Mutating a nanobody against a bacterial TetR-type protein

The starting design is a nanobody modelled against a mostly helical surface of a bacterial HTH tetR-type domain-containing protein.

Nanobody: DVQLVESGGGLVQPGGSLRLSCAASGRTSLISATGWFRQAPGKAREFVVAIVSGVVFGDAVSLEGRFTISRDNAKNTVYLQINSLRPEDTAVYYCASSLRLSPSRVDEESYYDYWGQGTLVTVSS

Target: MGRKPTITRETLLDAAEAIVRAEGPQGLTIDQLAKAAGISKGGVQYSFASKDALVKALVDRWTDRFDQMLEPDRAASPAEFVRRYIAALRSSQNAMDAKMAGLMIAYIQNPENLSQTRAWYRSIFDRLSGDAPEAEAARVAFLAVEGLFLMQIIGLSEDGIPSSLLDDVERVLSRLLDRPL

Predicted structure:
Amino acid sequence: MGRKPTITRETLLDAAEAIVRAEGPQGLTIDQLAKAAGISKGGVQYSFASKDALVKALVDRWTDRFDQMLEPDRAASPAEFVRRYIAALRSSQNAMDAKMAGLMIAYIQNPENLSQTRAWYRSIFDRLSGDAPEAEAARVAFLAVEGLFLMQIIGLSEDGIPSSLLDDVERVLSRLLDRPL
Amino acid sequence: DVQLVESGGGLVQPGGSLRLSCAASGRTSLISATGWFRQAPGKAREFVVAIVSGVVFGDAVSLEGRFTISRDNAKNTVYLQINSLRPEDTAVYYCASSLRLSPSRVDEESYYDYWGQGTLVTVSS
């Protein structure tokens, strides 16, 4: 009939994500993924040499999706960029439950991953740079939003980021734009 | 709309050095990443090194630290310094730029939105 599908990298990542959603990050091992995917440990290790590689791949996939939703080149101004950022963060909250958030902690413990995170933030602050009151307001709003995200990541917000707090940030940003400093 | 122009290629002796330039024009304030790729005769184009907002990405061990990327913000120019050139470094070198913020795929061609036409580096025997 047809030949069997080959296990793809994406299929392995879907299985790995399912393990994390079911058992948390501590349940994600090469052995557990091999069992879940129905292949040998060596079969998994061909695509992912280590647990660290799995963690990186899962977080990178989330970050790539977030970047695509953000579409940063479509923002005409620092304030518009931050509004787009908040919208992307709201849209991504369904994918970021408490167990998936734990992967972010594991991710940054690797120095190479931390370097990627630094580049991410530098790129954003370059987009928000300048001495204009709008840019200042945008930077403050961004930091407030990232403070909320960090609280989610480290487990201080088990139910995710409250939508009302994101609403507050947007409202304060709008007020600052109406009354430049 | 970003335009990239490479320069600095040429014929060089083994052990020599070259400094390649990637000059950007147009909407350069939106560029977050600049990468260098190369294509040797008869081979697929391969990633060399990238710089994303001052952070360098590339496998310095596999290139033995011979390739150094840097950026001059005042000139909107990214440089690739290539030292201790070898015949296997003979290739057309391309610069590319990306508007994306995530650097997770900087070694992939699909990550980059704009490409230069390339500059030829020939390392003679």
């Amino acid at each position: 009939m047809g030949r069997k599908p080959t296990i793809t990298r994406e299929t392995l990542l879907d299985a790995a994500e399912a393990i994390v959603r079911a058992e948390g990050p501590q349940g994600l091992t090469i052995d557990q993924l091999a069992k879940a995917a129905g292949i040998s440990k060596g079969g998994v290790q061909y695509s992912f040499a280590s647990k660290d590689a799995l963690v990186k791949a899962l977080v990178d996939r989330w970050t790539d999706r977030f970047d695509q939703m953000l579409e940063p080149d479509r923002a005409a101004s620092p304030a518009e960029f931050v509004r787009r950022y908040i919208a992307a963060l709201r849209s991504s909250q369904n994918a970021m439950d408490a167990k998936m958030a734990g992967l972010m902690i594991a991710y940054i413990q690797n120095p190479e991953n931390l370097s990627q995170t630094r580049a991410w933030y530098r790129s954003i602050f370059d987009r928000l740079s300048g001495d204009a009151p709008e840019a200042e307001a945008a930077r403050v709003a961004f930091l407030a939003v990232e403070g909320l995200f960090l609280m989610q990541i480290i487990g201080l917000s088990e139910d995710g980021i409250p939508s009302s707090l994101l609403d507050d940030v947007e409202r304060v940003l709008s007020r600052l734009l109406d009354r430049p400093l | 709309d970003v335009q990239l122009v490479e320069s600095g290629g040429g014929l060089v002796q083994p052990g020599g050095s070259l400094r390649l330039s990637c000059a950007a024009s147009g909407r350069t304030s939106l560029i977050s990443a600049t990468g260098w790729f190369r294509q040797a005769p008869g081979k697929a184009r391969e990633f060399v090194v990238a710089i994303v907002s001052g952070v360098v990405f590339g496998d310095a061990v596999s290139l033995e630290g011979r390739f150094t990327i840097s950026r001059d913000n005042a000139k909107n120019t990214v440089y690739l310094q290539i030292n201790s050139l070898r015949p296997e470094d003979t290739a057309v070198y391309y610069c590319a730029s990306s508007l994306r913020l995530s650097p997770s795929r900087v070694d992939e061609e699909s990550y980059y939105d704009y490409w230069g036409q390339g500059t030829l580096v020939t390392v003679s025997s």

All structures and binding effects here are predicted rather than measured. Numbering runs sequentially along each chain, not by an antibody convention.

The nanobody's CDR3 lies along acidic target residues D60, D64 and D67, with its L101 among target P72, F81, W120 and S123. CDR2 covers the target helix from Q116 to D126, while CDR1 reaches target R127. Each step mutates the parent sequence, meaning the best nanobody so far.

1. S102R and S104G replace CDR3 serines that both hydrogen-bond to target D64. The calculation strongly disfavors the pair and cannot place the nanobody reliably. Disrupted bonding to D64 is a plausible cause, though the mutations are not separated here.

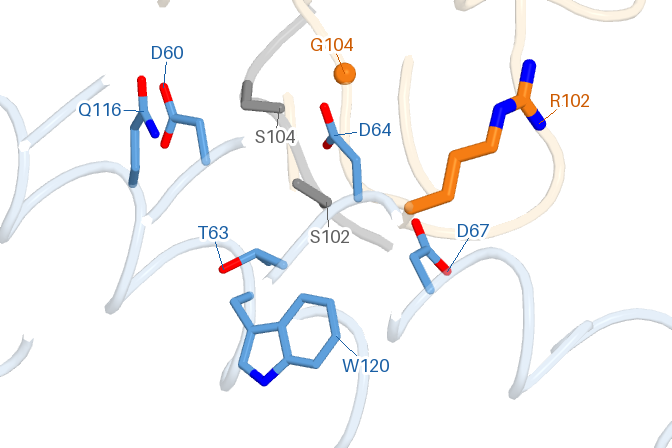
S102R and S104G overlaid on the parent pose near target D60, D64 and D67, with old side chains gray, new ones orange and target residues blue. Dashes in these pictures mark polar contacts in a single prediction; the text goes by what most predictions agree on, which may be fewer bonds.

2. S53Y changes a serine hydrogen-bonded to target S123 and D126, and S104D changes one beside target D60 and D64. This variant comes out far behind in the prediction, with its position uncertain. Tyrosine may crowd the helix, or the acidic patch may repel aspartate.

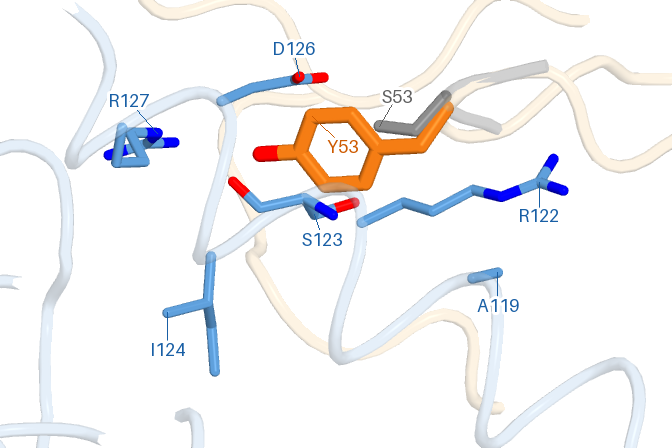
S53Y overlaid on the parent pose near target R122, S123 and D126.

3. F57A removes the CDR2 ring resting against target Q116 and A119. This alone is predicted to destabilize the complex greatly. No dependable binding geometry remains, suggesting that the ring supplies important packing.

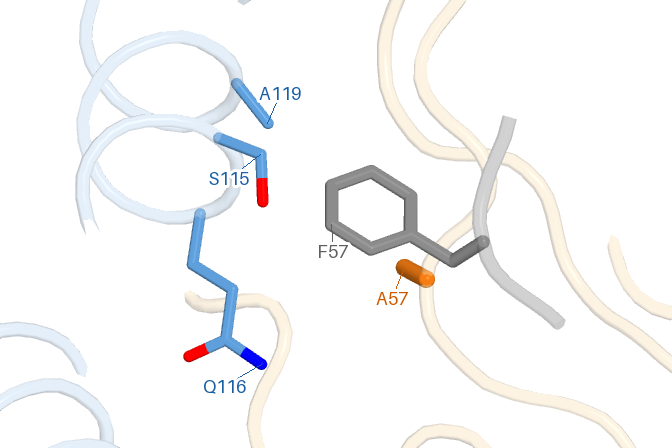
F57A beside target S115, Q116 and A119.

4. L99K replaces a CDR3 leucine that touches target D73 and hydrogen-bonds through its backbone to target R127. The calculation favors it, and it joins the parent sequence. Lysine loses the backbone bond but forms a salt bridge with D73, which probably more than compensates.

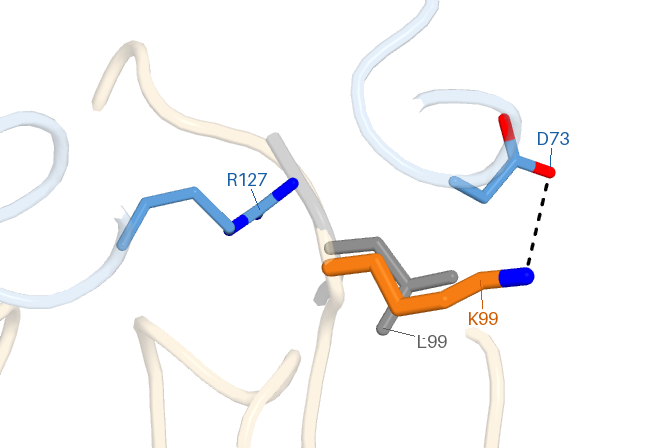
L99K with target D73 and R127.

5. S32L alters a CDR1 residue grazing target S123, while S53P removes the hydroxyl bonded to target S123 and D126. The prediction puts the pair far behind, without a trustworthy pose. Proline could distort CDR2, although the larger leucine may also interfere.

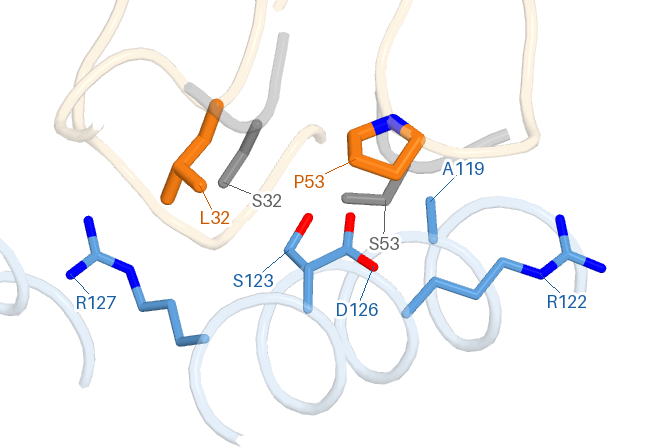
S53P and S32L near target R122, S123 and D126.

6. S53F puts a ring in place of that same hydroxyl, and K99W replaces the lysine paired with target D73. Together they are heavily disfavored by the calculation, and the docking is unresolved. Trading polar contacts for bulk at either site may be responsible.

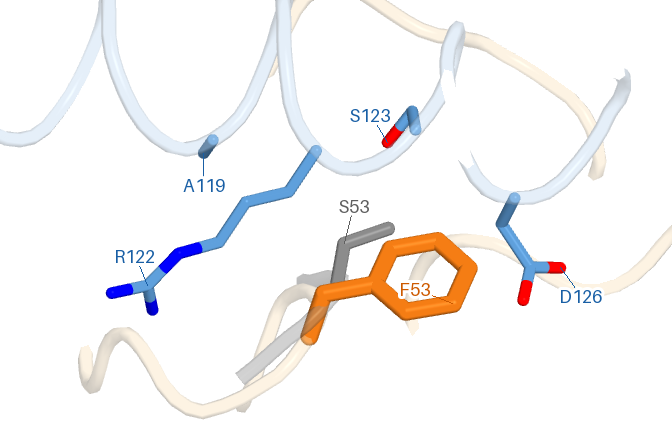
S53F near target A119, R122, S123 and D126.

7. R100I changes a residue that only brushes target D67, and L101N changes the leucine against target P72, F81 and S123. A large destabilization is predicted, with no reliable placement. Asparagine probably suits this largely nonpolar patch poorly, but R100I may contribute.

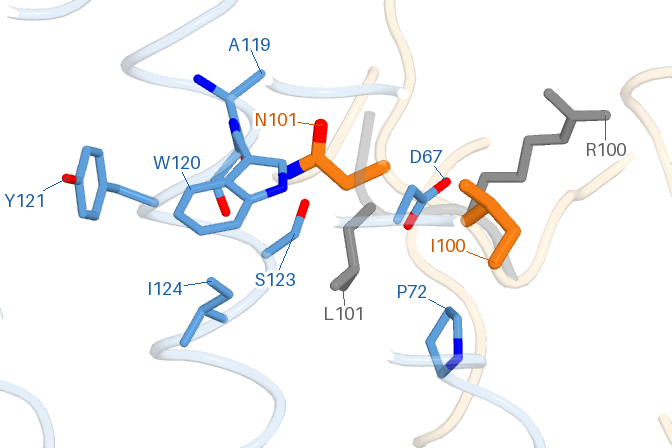
L101N and R100I overlaid on the parent pose near target D67, P72 and W120.

8. S102R now comes alone, replacing a serine that hydrogen-bonds to target T63 and D64 and touches D67. It falls far behind in the prediction, and the pose is uncertain. Despite the acidic surroundings, arginine seems too long to reproduce serine's close contacts.

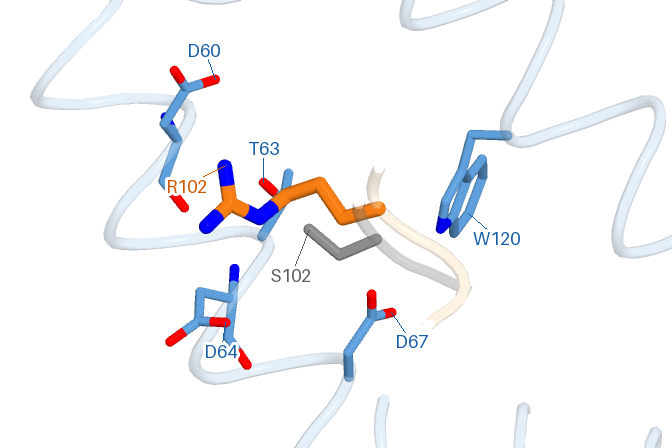
S102R among target T63, D64, D67 and W120.

9. L101V shortens the side chain touching target P72, F81 and S123, at a residue whose backbone bonds to target D67. The calculation disfavors it sharply and finds no convincing arrangement. Hydrophobicity alone appears insufficient, so leucine's reach and shape probably matter.

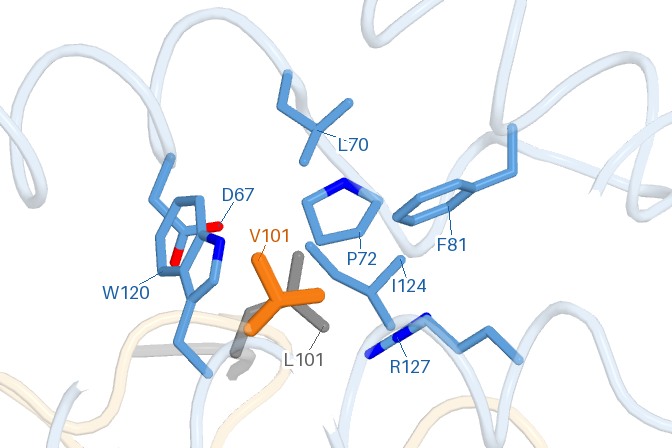
L101V near target P72, F81, W120 and I124.

10. V55I enlarges a CDR2 valine lying against target S115, R118, A119 and R122, while K99F removes the charge paired with target D73. The pair is predicted to stabilize the complex, and both mutations are carried forward. I55 keeps those contacts except S115, and F99 rests on D73 and restores the backbone bond to target R127. Binder R27 gains a hydrogen bond to the D73 backbone, and binder L101 reaches target I124. Better overall fit may outweigh the lost salt bridge, though neither mutation can be credited alone.

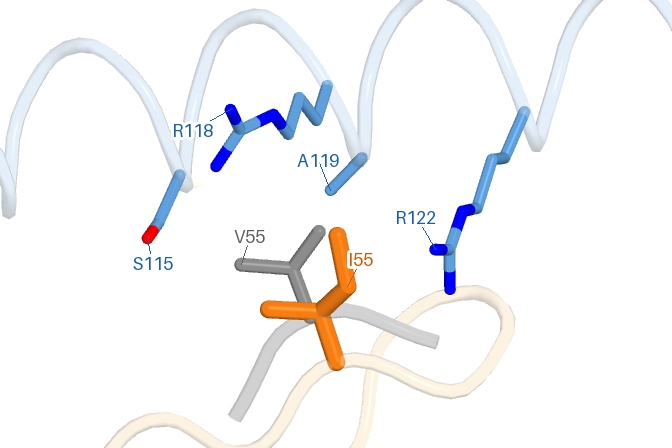
V55I beside target S115, R118, A119 and R122.

11. G54W adds a large ring at a CDR2 glycine that just skims target R122. It comes out far behind in the prediction. Tryptophan makes hardly any contact, while binder I55 loses R122 and binder S53 regains a hydrogen bond to target D126. These shifts do not explain so large an effect; perhaps the loop needs glycine's flexibility.

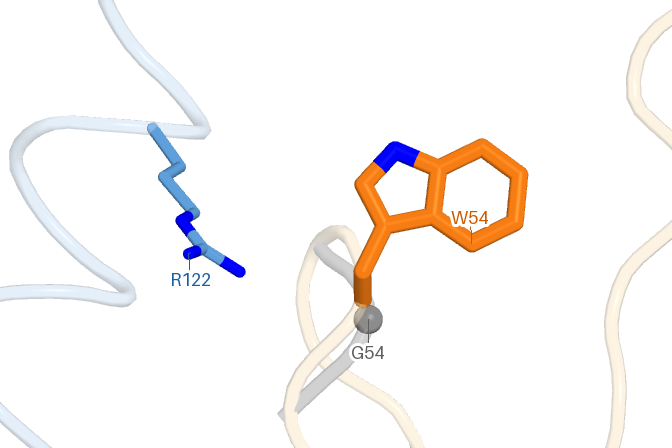
G54W next to target R122.

12. L30R replaces the CDR1 leucine lying against target R127, and R100P replaces an arginine marginally contacting target D67. The calculation strongly disfavors the combination. R30 keeps its backbone bond to R127 and bonds to the backbone of target A75, but loses the R127 packing, while P100 stays peripheral. That loss, charge repulsion or proline strain could be the cause.

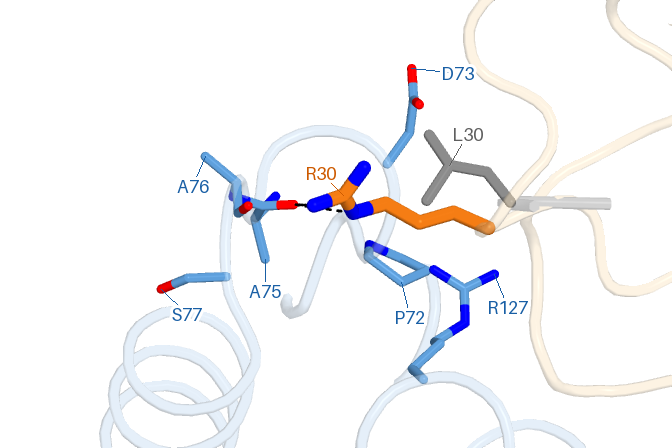
L30R near target D73, A75 and R127.

13. S53G removes a side chain contacting target R122 and S123, and S102E replaces the serine bonded to target D64 and D67. The pair is predicted to be severely destabilizing, with no well-defined pose. Placing glutamate beside those aspartates is a likely liability.

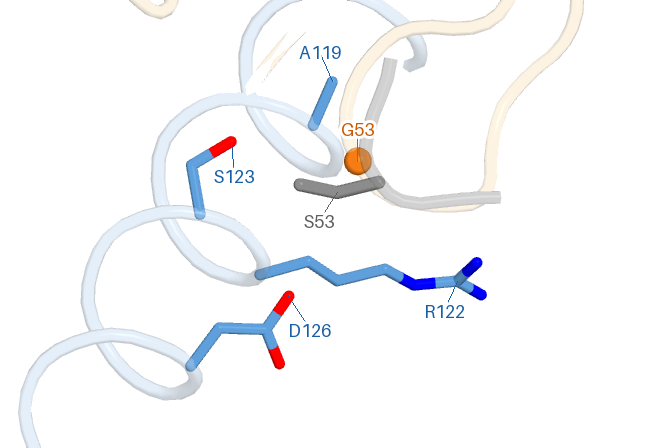
S53G overlaid on the parent pose near target R122, S123 and D126.

14. S102H and S104N put larger polar groups in place of the serines bonded to target D64. The variant comes out behind in the prediction, though less than the earlier losses. Both residues still bond to D64, and H102 adds a side-chain bond to target D67. Binder L101, however, loses target W120 and I124, so extra bonding may come at the expense of packing.

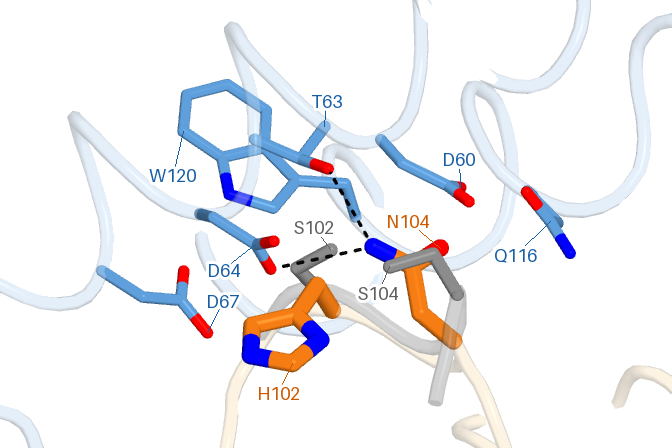
S102H and S104N with target D60, T63, D64 and D67.

15. L30Q changes the leucine against target R127, and S102R changes the serine nestled among target T63, D64, D67 and W120. The calculation disfavors this by a wide margin. Q30 keeps only its backbone bond. R102 bonds to T63 but forms no salt bridge, and both it and binder L101 lose their backbone bonds to D67, suggesting that arginine displaces the loop.

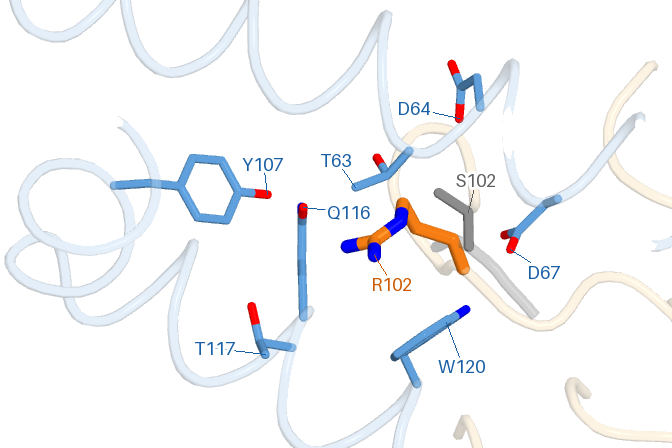
S102R near target T63, D64, D67 and W120.

16. S53Y replaces the serine bonded to target S123, while L101V trims the leucine touching target P72, F81, W120, S123 and I124. Predicted stability drops steeply, and the nanobody cannot be placed with confidence. Given step 9, valine could account for this, leaving tyrosine's share unknown.

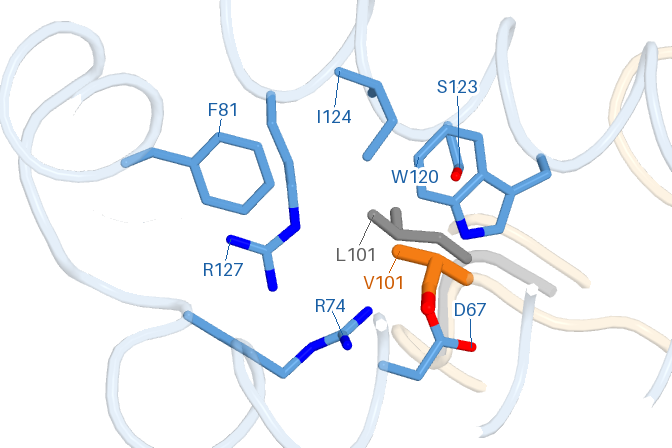
L101V near target F81, W120, S123 and I124.

17. F57S removes the ring on target S115, Q116 and A119, and F99E replaces the ring on target D73. The prediction leaves the pair far behind, with no credible interface. Lost packing, as in step 3, and repulsion from D73 may both contribute.

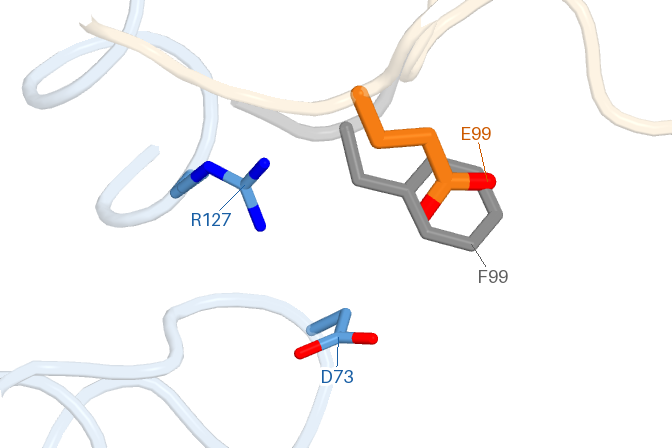
F99E with target D73 and R127.

18. S53G removes the side chain touching target R122 and bonded to S123, while S104H enlarges the serine at target D60 and D64. The calculation favors the pair, and both are kept. G53 hydrogen-bonds to R122 through its backbone, and H104 retains serine's contacts while adding packing against D64. Binder L30 gains target A75, although binder L101 loses target F81, W120 and I124. The gains presumably outweigh those losses, but neither mutation is isolated.

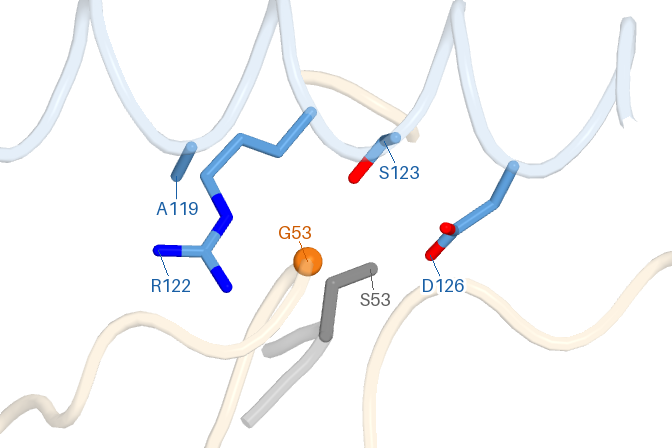
S53G beside target A119, R122, S123 and D126.

The best design comes from step 18 and carries S53G, V55I, L99F and S104H relative to the start. It comes out far ahead of the starting nanobody in the prediction, with a confidently modelled interface that includes a salt bridge from its framework R71 to target D126.

Final nanobody: DVQLVESGGGLVQPGGSLRLSCAASGRTSLISATGWFRQAPGKAREFVVAIVGGIVFGDAVSLEGRFTISRDNAKNTVYLQINSLRPEDTAVYYCASSFRLSPHRVDEESYYDYWGQGTLVTVSS

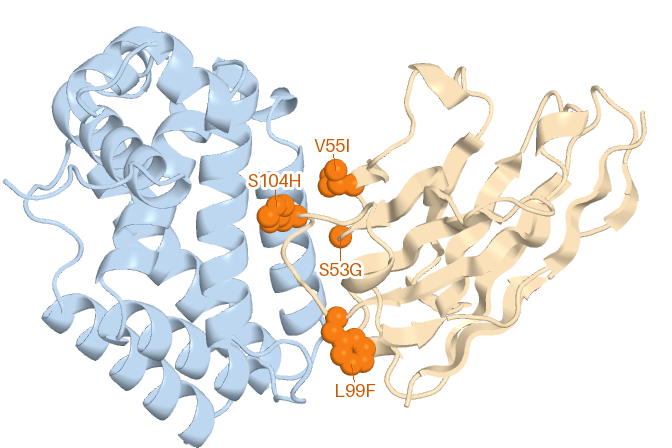
The final complex, with the target pale blue, the binder pale orange and side chains differing from the start as orange spheres.

Against this target, the predictions favor a CDR3 that meets the acidic helix through close hydrogen bonds. Binder L101 and S102 hold target D67 by their backbones, apparently needing leucine's shape and serine's compact hydroxyl. Along the other helix, they favor a ring at binder position 57, a branched hydrophobic residue at 55 and glycine at 54. Binder G53 and H104 are favored as a pair, as are I55 and F99, while binder L30 and F99 engage target R127. Near target D73, lysine at binder position 99 is also preferred to leucine.

The clearest predicted liabilities in the binder are removing the ring at 57, shortening L101, tryptophan at 54 and arginine at 102. Aromatics or proline at 53, polar replacements at 30, and acidic residues at 99, 102 or 104 also look unfavorable, though that evidence comes only from paired mutations.